# Editing a minibinder against a putative pterin-4-alpha-carbinolamine dehydratase

A phenylalanine sits on a strand of this target, a putative pterin-4-alpha-carbinolamine dehydratase from Rhodospirillales, with a tryptophan beside it and charged residues nearby. A 78-residue minibinder was edited against this site. Every structure, and every gain, loss or tie described here, was computed rather than measured.

Target sequence: MSDRLVGAHRQTALKELHGWSEVLERDAIRKTYHFADFPAAWGFMNQVALLAEKTGHHPEWFNDLGRVEVILYTRSADAVTPADIEFAHRLDQMAPLHDR

Starting binder: DPFALREVTFEEAEAELVARFGPGVREALRPVRRLVEEDPSRRVFVQPFFSAAADDPDGIRGAVIVLSPDGRIALLIV

Here is the predicted structure of the unmutated complex.
Amino acid sequence: MSDRLVGAHRQTALKELHGWSEVLERDAIRKTYHFADFPAAWGFMNQVALLAEKTGHHPEWFNDLGRVEVILYTRSADAVTPADIEFAHRLDQMAPLHDR
Amino acid sequence: DPFALREVTFEEAEAELVARFGPGVREALRPVRRLVEEDPSRRVFVQPFFSAAADDPDGIRGAVIVLSPDGRIALLIV
Repeated sequence: MSDRLVGAHRQTALKELHGWSEVLERDAIRKTYHFADFPAAWGFMNQVALLAEKTGHHPEWFNDLGRVEVILYTRSADAVTPADIEFAHRLDQMAPLHDR
Repeated sequence: DPFALREVTFEEAEAELVARFGPGVREALRPVRRLVEEDPSRRVFVQPFFSAAADDPDGIRGAVIVLSPDGRIALLIV
């Protein structure tokens, strides 16, 4: 609750992200990443899993072949916080250039 | 066995995840629903709820697996 990103700060943070959008009926953001094949997608997911363990921040995510969909929000806040924005930037840095 | 997969219908998987994580989890389930609707012969499995981190008691996660007849696997983690 206290860390919830709202108002102009929220809009500024979202504007600086690429390809992330707000989720319908939920205080969360989402993005779909496209990889050439499953091994590439799996490699990305392994990097994200290690980041999640290091930070204690765990996404909801879906993989099918080269497709990876990610939903971010802070579980303890039940909302998007600055930590989700930081996590989203980190994911984009690990992604292929066309999804950055 | 906390890692044993249990075959379920999509509706059963959805009900279990909603009960554990709240109705918002339906957004995460949309691609799973699409896969099952596209090909009803696809099989759906749930993993028992599990902790992603040993020292995070609030870190309970859920997993849903979709298996296509040709061996293609899709994975959801929430």

Initially, the binder's third strand paired with the target backbone at W61 and N63, while its second helix helped cover target F62. Each candidate was built from and compared with the reference, the best design up to that point. All edits are in the binder.

## E27Y + V78A

Following E27Y + V78A, the complex was predicted to be less stable. In the second helix, E27 had rested against target V23 and formed a salt bridge with target R30, while V78 ended the third strand against target E60. The candidate could not be placed reliably, and neither edit could be blamed separately. The starting design remained the reference.

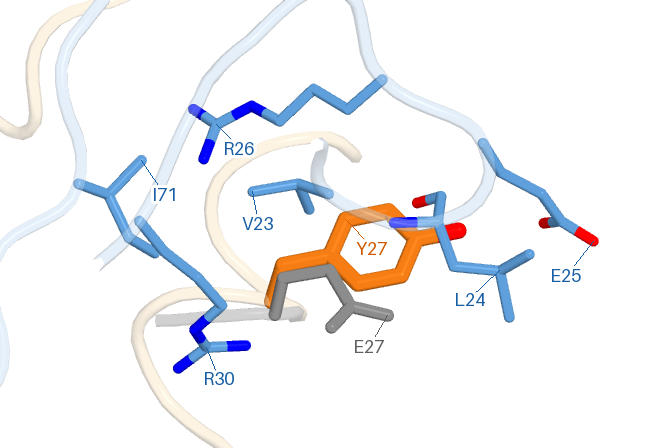
E27Y laid onto the earlier pose near target V23, R26 and R30, with the old side chain gray, the new one orange and target residues blue. Each close-up shows one of several predicted models, with close polar atoms joined by dashes; the discussion ignores those that don't recur across predictions.

## V25A + E27R

Modelled binding after V25A + E27R moved downward. V25, also in the second helix, had only grazed target R26 and E60. Arginine at 27 may have been repelled by target R26 and R30, but an uncertain pose and the accompanying edit left that unproven. Both edits were dropped.

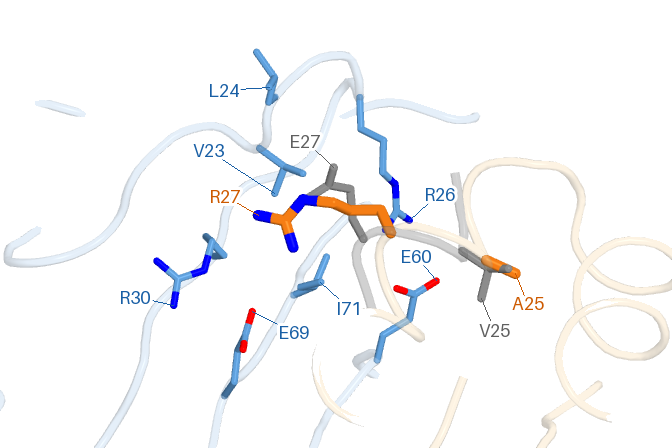
V25A + E27R with target V23, R26, R30 and E60.

## G62F

After G62F, predicted affinity was higher. This second-strand position had no lasting target contact as either glycine or phenylalanine. Elsewhere, binder F21 and D56 settled against target R75, with D56 forming a salt bridge. The larger side chain may have acted indirectly, by adjusting the binder's fold. This candidate became the reference.

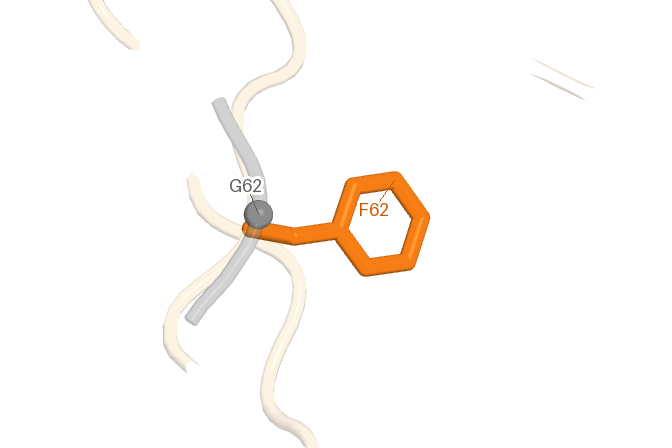
G62F, with no target residue close enough to draw.

## I73P + L75A

With I73P + L75A, the computed complex was more stable. In the third strand, I73 had brushed target N63 and D64, whereas proline brushed only D64. Alanine at 75 kept the backbone hydrogen bond to target N63, a bond that does not involve the side chain. These contacts did not explain the gain. Both edits were carried forward.

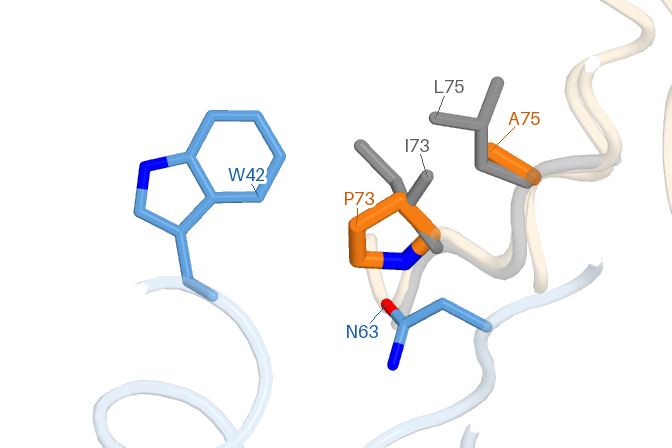
I73P + L75A with target W42 and N63.

## I77Q

Predicted binding fell sharply after I77Q. In the third strand, I77 had both hydrogen-bonded to the backbone of target W61 and leaned on that residue. With glutamine, no dependable binding arrangement emerged. A branched, nonpolar side chain probably suited the strand and the neighboring tryptophan better than a flexible amide. Isoleucine stayed.

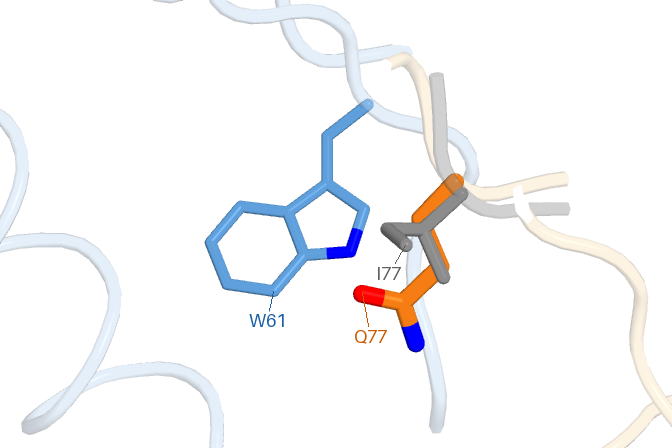
I77Q laid onto the earlier pose beside target W61.

## F50H

After F50H, the expected affinity was higher. Neither ring at this first-strand position made persistent contact with the target, so the contacts offered no explanation. The edit joined the reference.

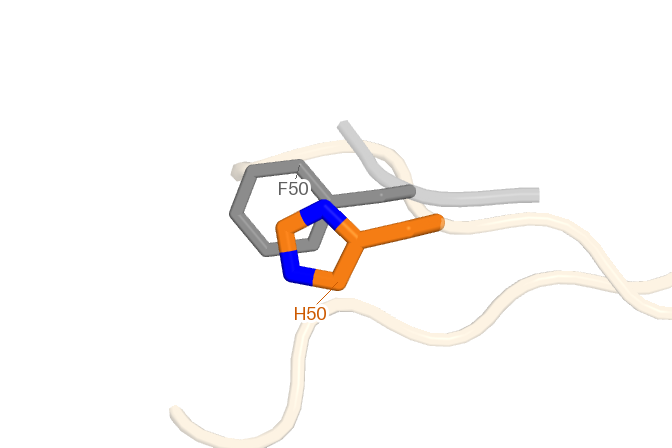
F50H, with no target residue within drawing range.

## A74S + L76V

Following A74S + L76V, the modelled complex was much less stable. Both third-strand residues had lain against target F62, and A74 also met target D64. The candidate's position on the target became uncertain. Adding a hydroxyl and shortening the leucine plausibly spoiled the nonpolar cover over the ring, although their effects were not separated. The pair was discarded.

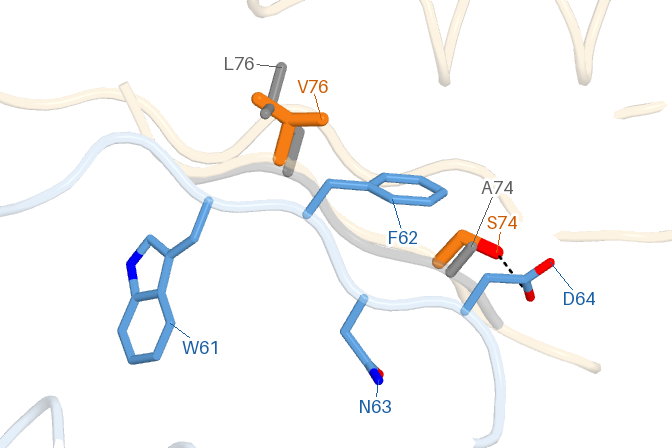
A74S + L76V with target W61, F62, N63 and D64.

## A28I

Computed binding went down after A28I. From the second helix, alanine had touched only target E60, while isoleucine also reached target W61, F62, E69 and I71. More contact was no benefit here, perhaps because the larger side chain crowded the interface or shielded the glutamates from water. Alanine was retained.

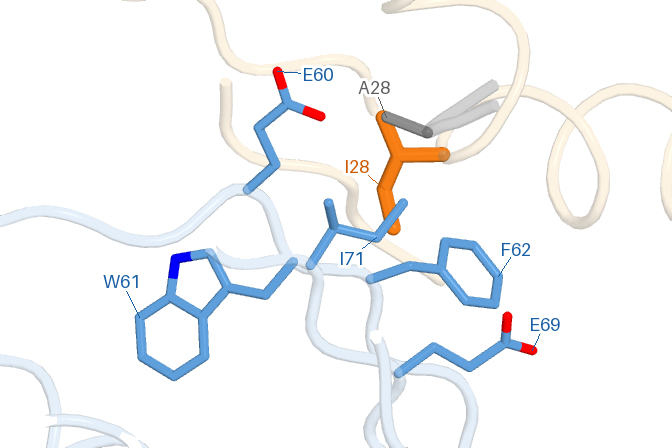
A28I with target E60, W61, F62, E69 and I71.

## R72D

After R72D, predicted affinity was far lower. From the third strand, R72 had formed a salt bridge with target D64 and lain along target L65. The candidate had no trustworthy pose. Aspartate would put a negative charge beside that of D64, a likely reason for the loss. The reference kept arginine.

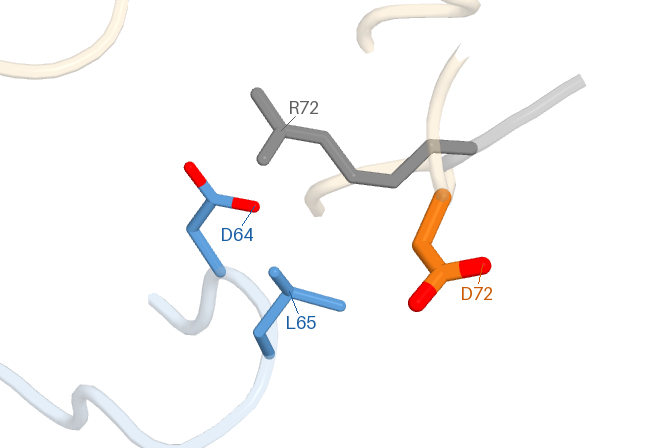
R72D laid onto the earlier pose near target D64 and L65.

## L35F + R72E

Following L35F + R72E, the complex was predicted to be far less stable. L35 had covered target F62 from the second helix, and R72 had paired with target D64. Again the binder could not be positioned with confidence. The result fitted the idea that an acid at 72 is unfavorable, but left the effect of L35F unknown. Neither edit was kept.

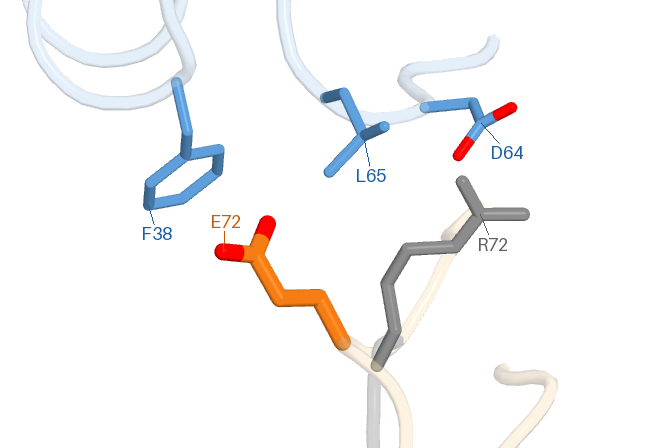
R72E with target F38, D64 and L65.

## E27K

Modelled binding declined after E27K. Lysine preserved the contact with target V23, reached target R26 and hydrogen-bonded to the backbone of target L24, but lost the salt bridge to target R30. A positive charge near two arginines may have outweighed the new contacts. Glutamate stayed.

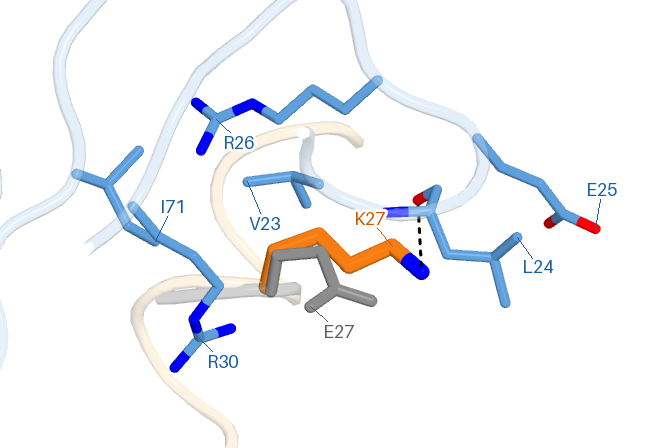
E27K with target V23, L24, R26 and R30.

## E27W

After E27W, predicted affinity was about the same. Tryptophan gave up the salt bridge and lay against target V23, R30 and I71. Binder R30 gained a salt bridge to target E69, and binder D55 engaged target S76. Meanwhile, binder P31 lost contact with target E69, and binder D56 lost its bridge to target R75. These exchanges may have balanced out, suggesting that an acid at 27 was not essential. The reference was unchanged.

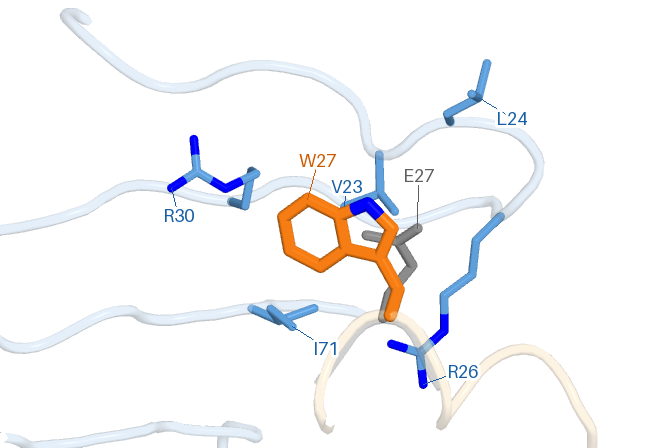
E27W with target V23, R26, R30 and I71.

## A54D + P57G

With A54D + P57G, both in a loop, the computed complex was more stable. A54 had only skimmed target G56, whereas aspartate met target H58 and hydrogen-bonded to it. Position 57 made no regular contact before or after.

Binder A52 and D55 also gained hydrogen bonds to target E53 and S76, respectively. In exchange, binder D56 lost its bridge to target R75, and binder R61 its hydrogen bond to target H58. Glycine may have let the loop settle while aspartate supplied a polar partner, but credit belonged to the pair, which entered the reference.

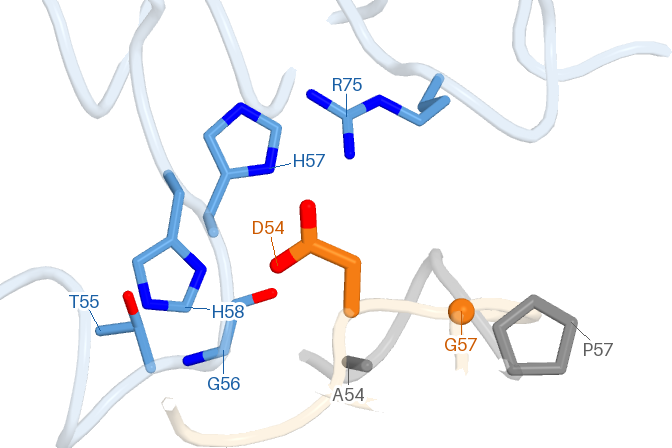
A54D + P57G with target G56, H57, H58 and R75.

## R61M

Predicted binding dropped steeply after R61M. From the second strand, arginine had rested on target H58 and donated a hydrogen bond to the backbone of target P59. Methionine kept only the H58 contact, having no side-chain donor.

Binder D56 gained a hydrogen bond to the backbone of target R75, but binder D54 and D55 lost theirs to target H58 and S76, and binder A52 no longer nestled against target E53. Arginine therefore seemed to help organize the neighboring loop, and it was retained.

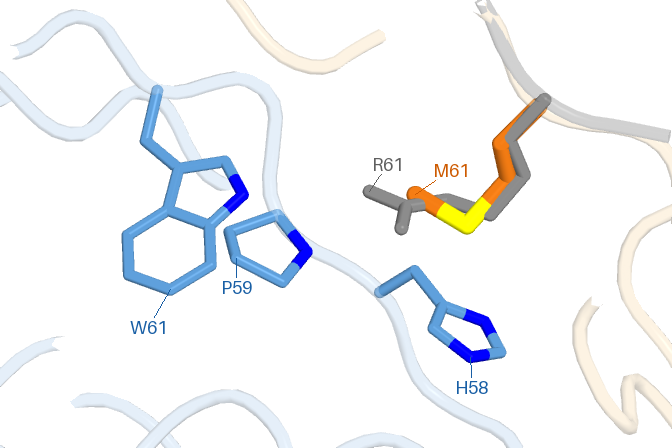
R61M with target H58, P59 and W61.

## E27S + S51N

After E27S + S51N, the expected affinity was lower. E27, by then lying against target V23 and I71, became a serine that hydrogen-bonded to target R26 instead. In the loop, asparagine at 51 kept serine's hydrogen bonds to target E53 and H58 and pressed against H58.

Binder A53, D55 and D56 gained contacts, but binder A52 lost its hold on target E53, and binder D54 its hydrogen bond to target H58. Either reduced packing at 27 or the disturbed loop could have been responsible. Both edits were set aside.

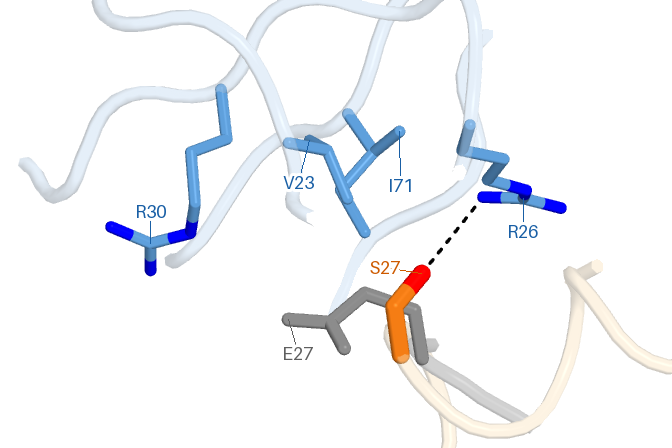
E27S with target V23, R26, R30 and I71.

## D56G

Following D56G, the modelled complex was about equally stable. The loop aspartate had touched target S76, while glycine made no sustained contact, suggesting that this interaction contributed little. The reference stood.

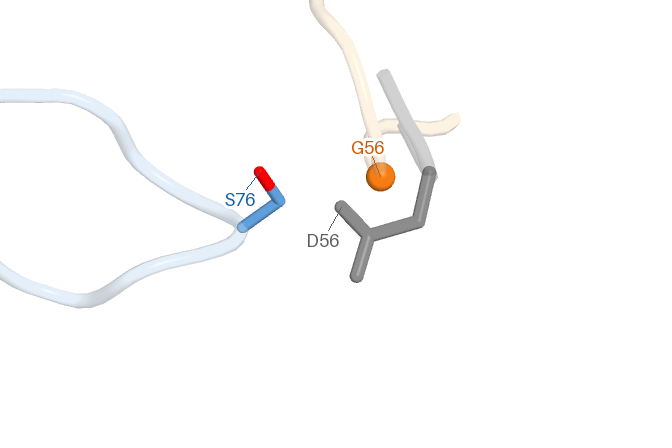
D56G beside target S76.

## The resulting design

The best design carried F50H + A54D + P57G + G62F + I73P + L75A. It had a confidently modelled interface and was predicted to bind far better than the starting binder.

Final binder: DPFALREVTFEEAEAELVARFGPGVREALRPVRRLVEEDPSRRVFVQPFHSAADDDGDGIRFAVIVLSPDGRPAALIV

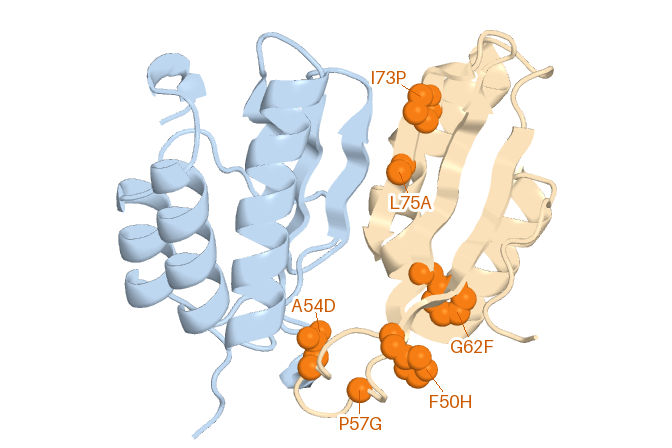
The whole final complex, with the target pale blue, the binder pale orange and side chains that differ from the start as orange spheres.

## What this target wants from a binder

The predictions favored a binder strand that paired with target W61 and N63 through positions 77 and 75, with nonpolar I77 beside the tryptophan. Binder P31, V32, L35, A74 and L76 gave target F62 a nonpolar cover. Two binder arginines appeared especially important: R72 opposite target D64, and R61 at target H58 and the P59 backbone.

The favored loop offered small polar side chains, S51, D54 and D55, to target E53, H58 and S76. Near target V23, binder position 27 accepted glutamate or tryptophan. Positions 50 and 62 showed that predicted gains could also arise without direct contact.

The predictions argued against an acid at binder position 72, glutamine at 77, methionine at 61, a positive charge at 27, added bulk at 28, and the combination A74S + L76V.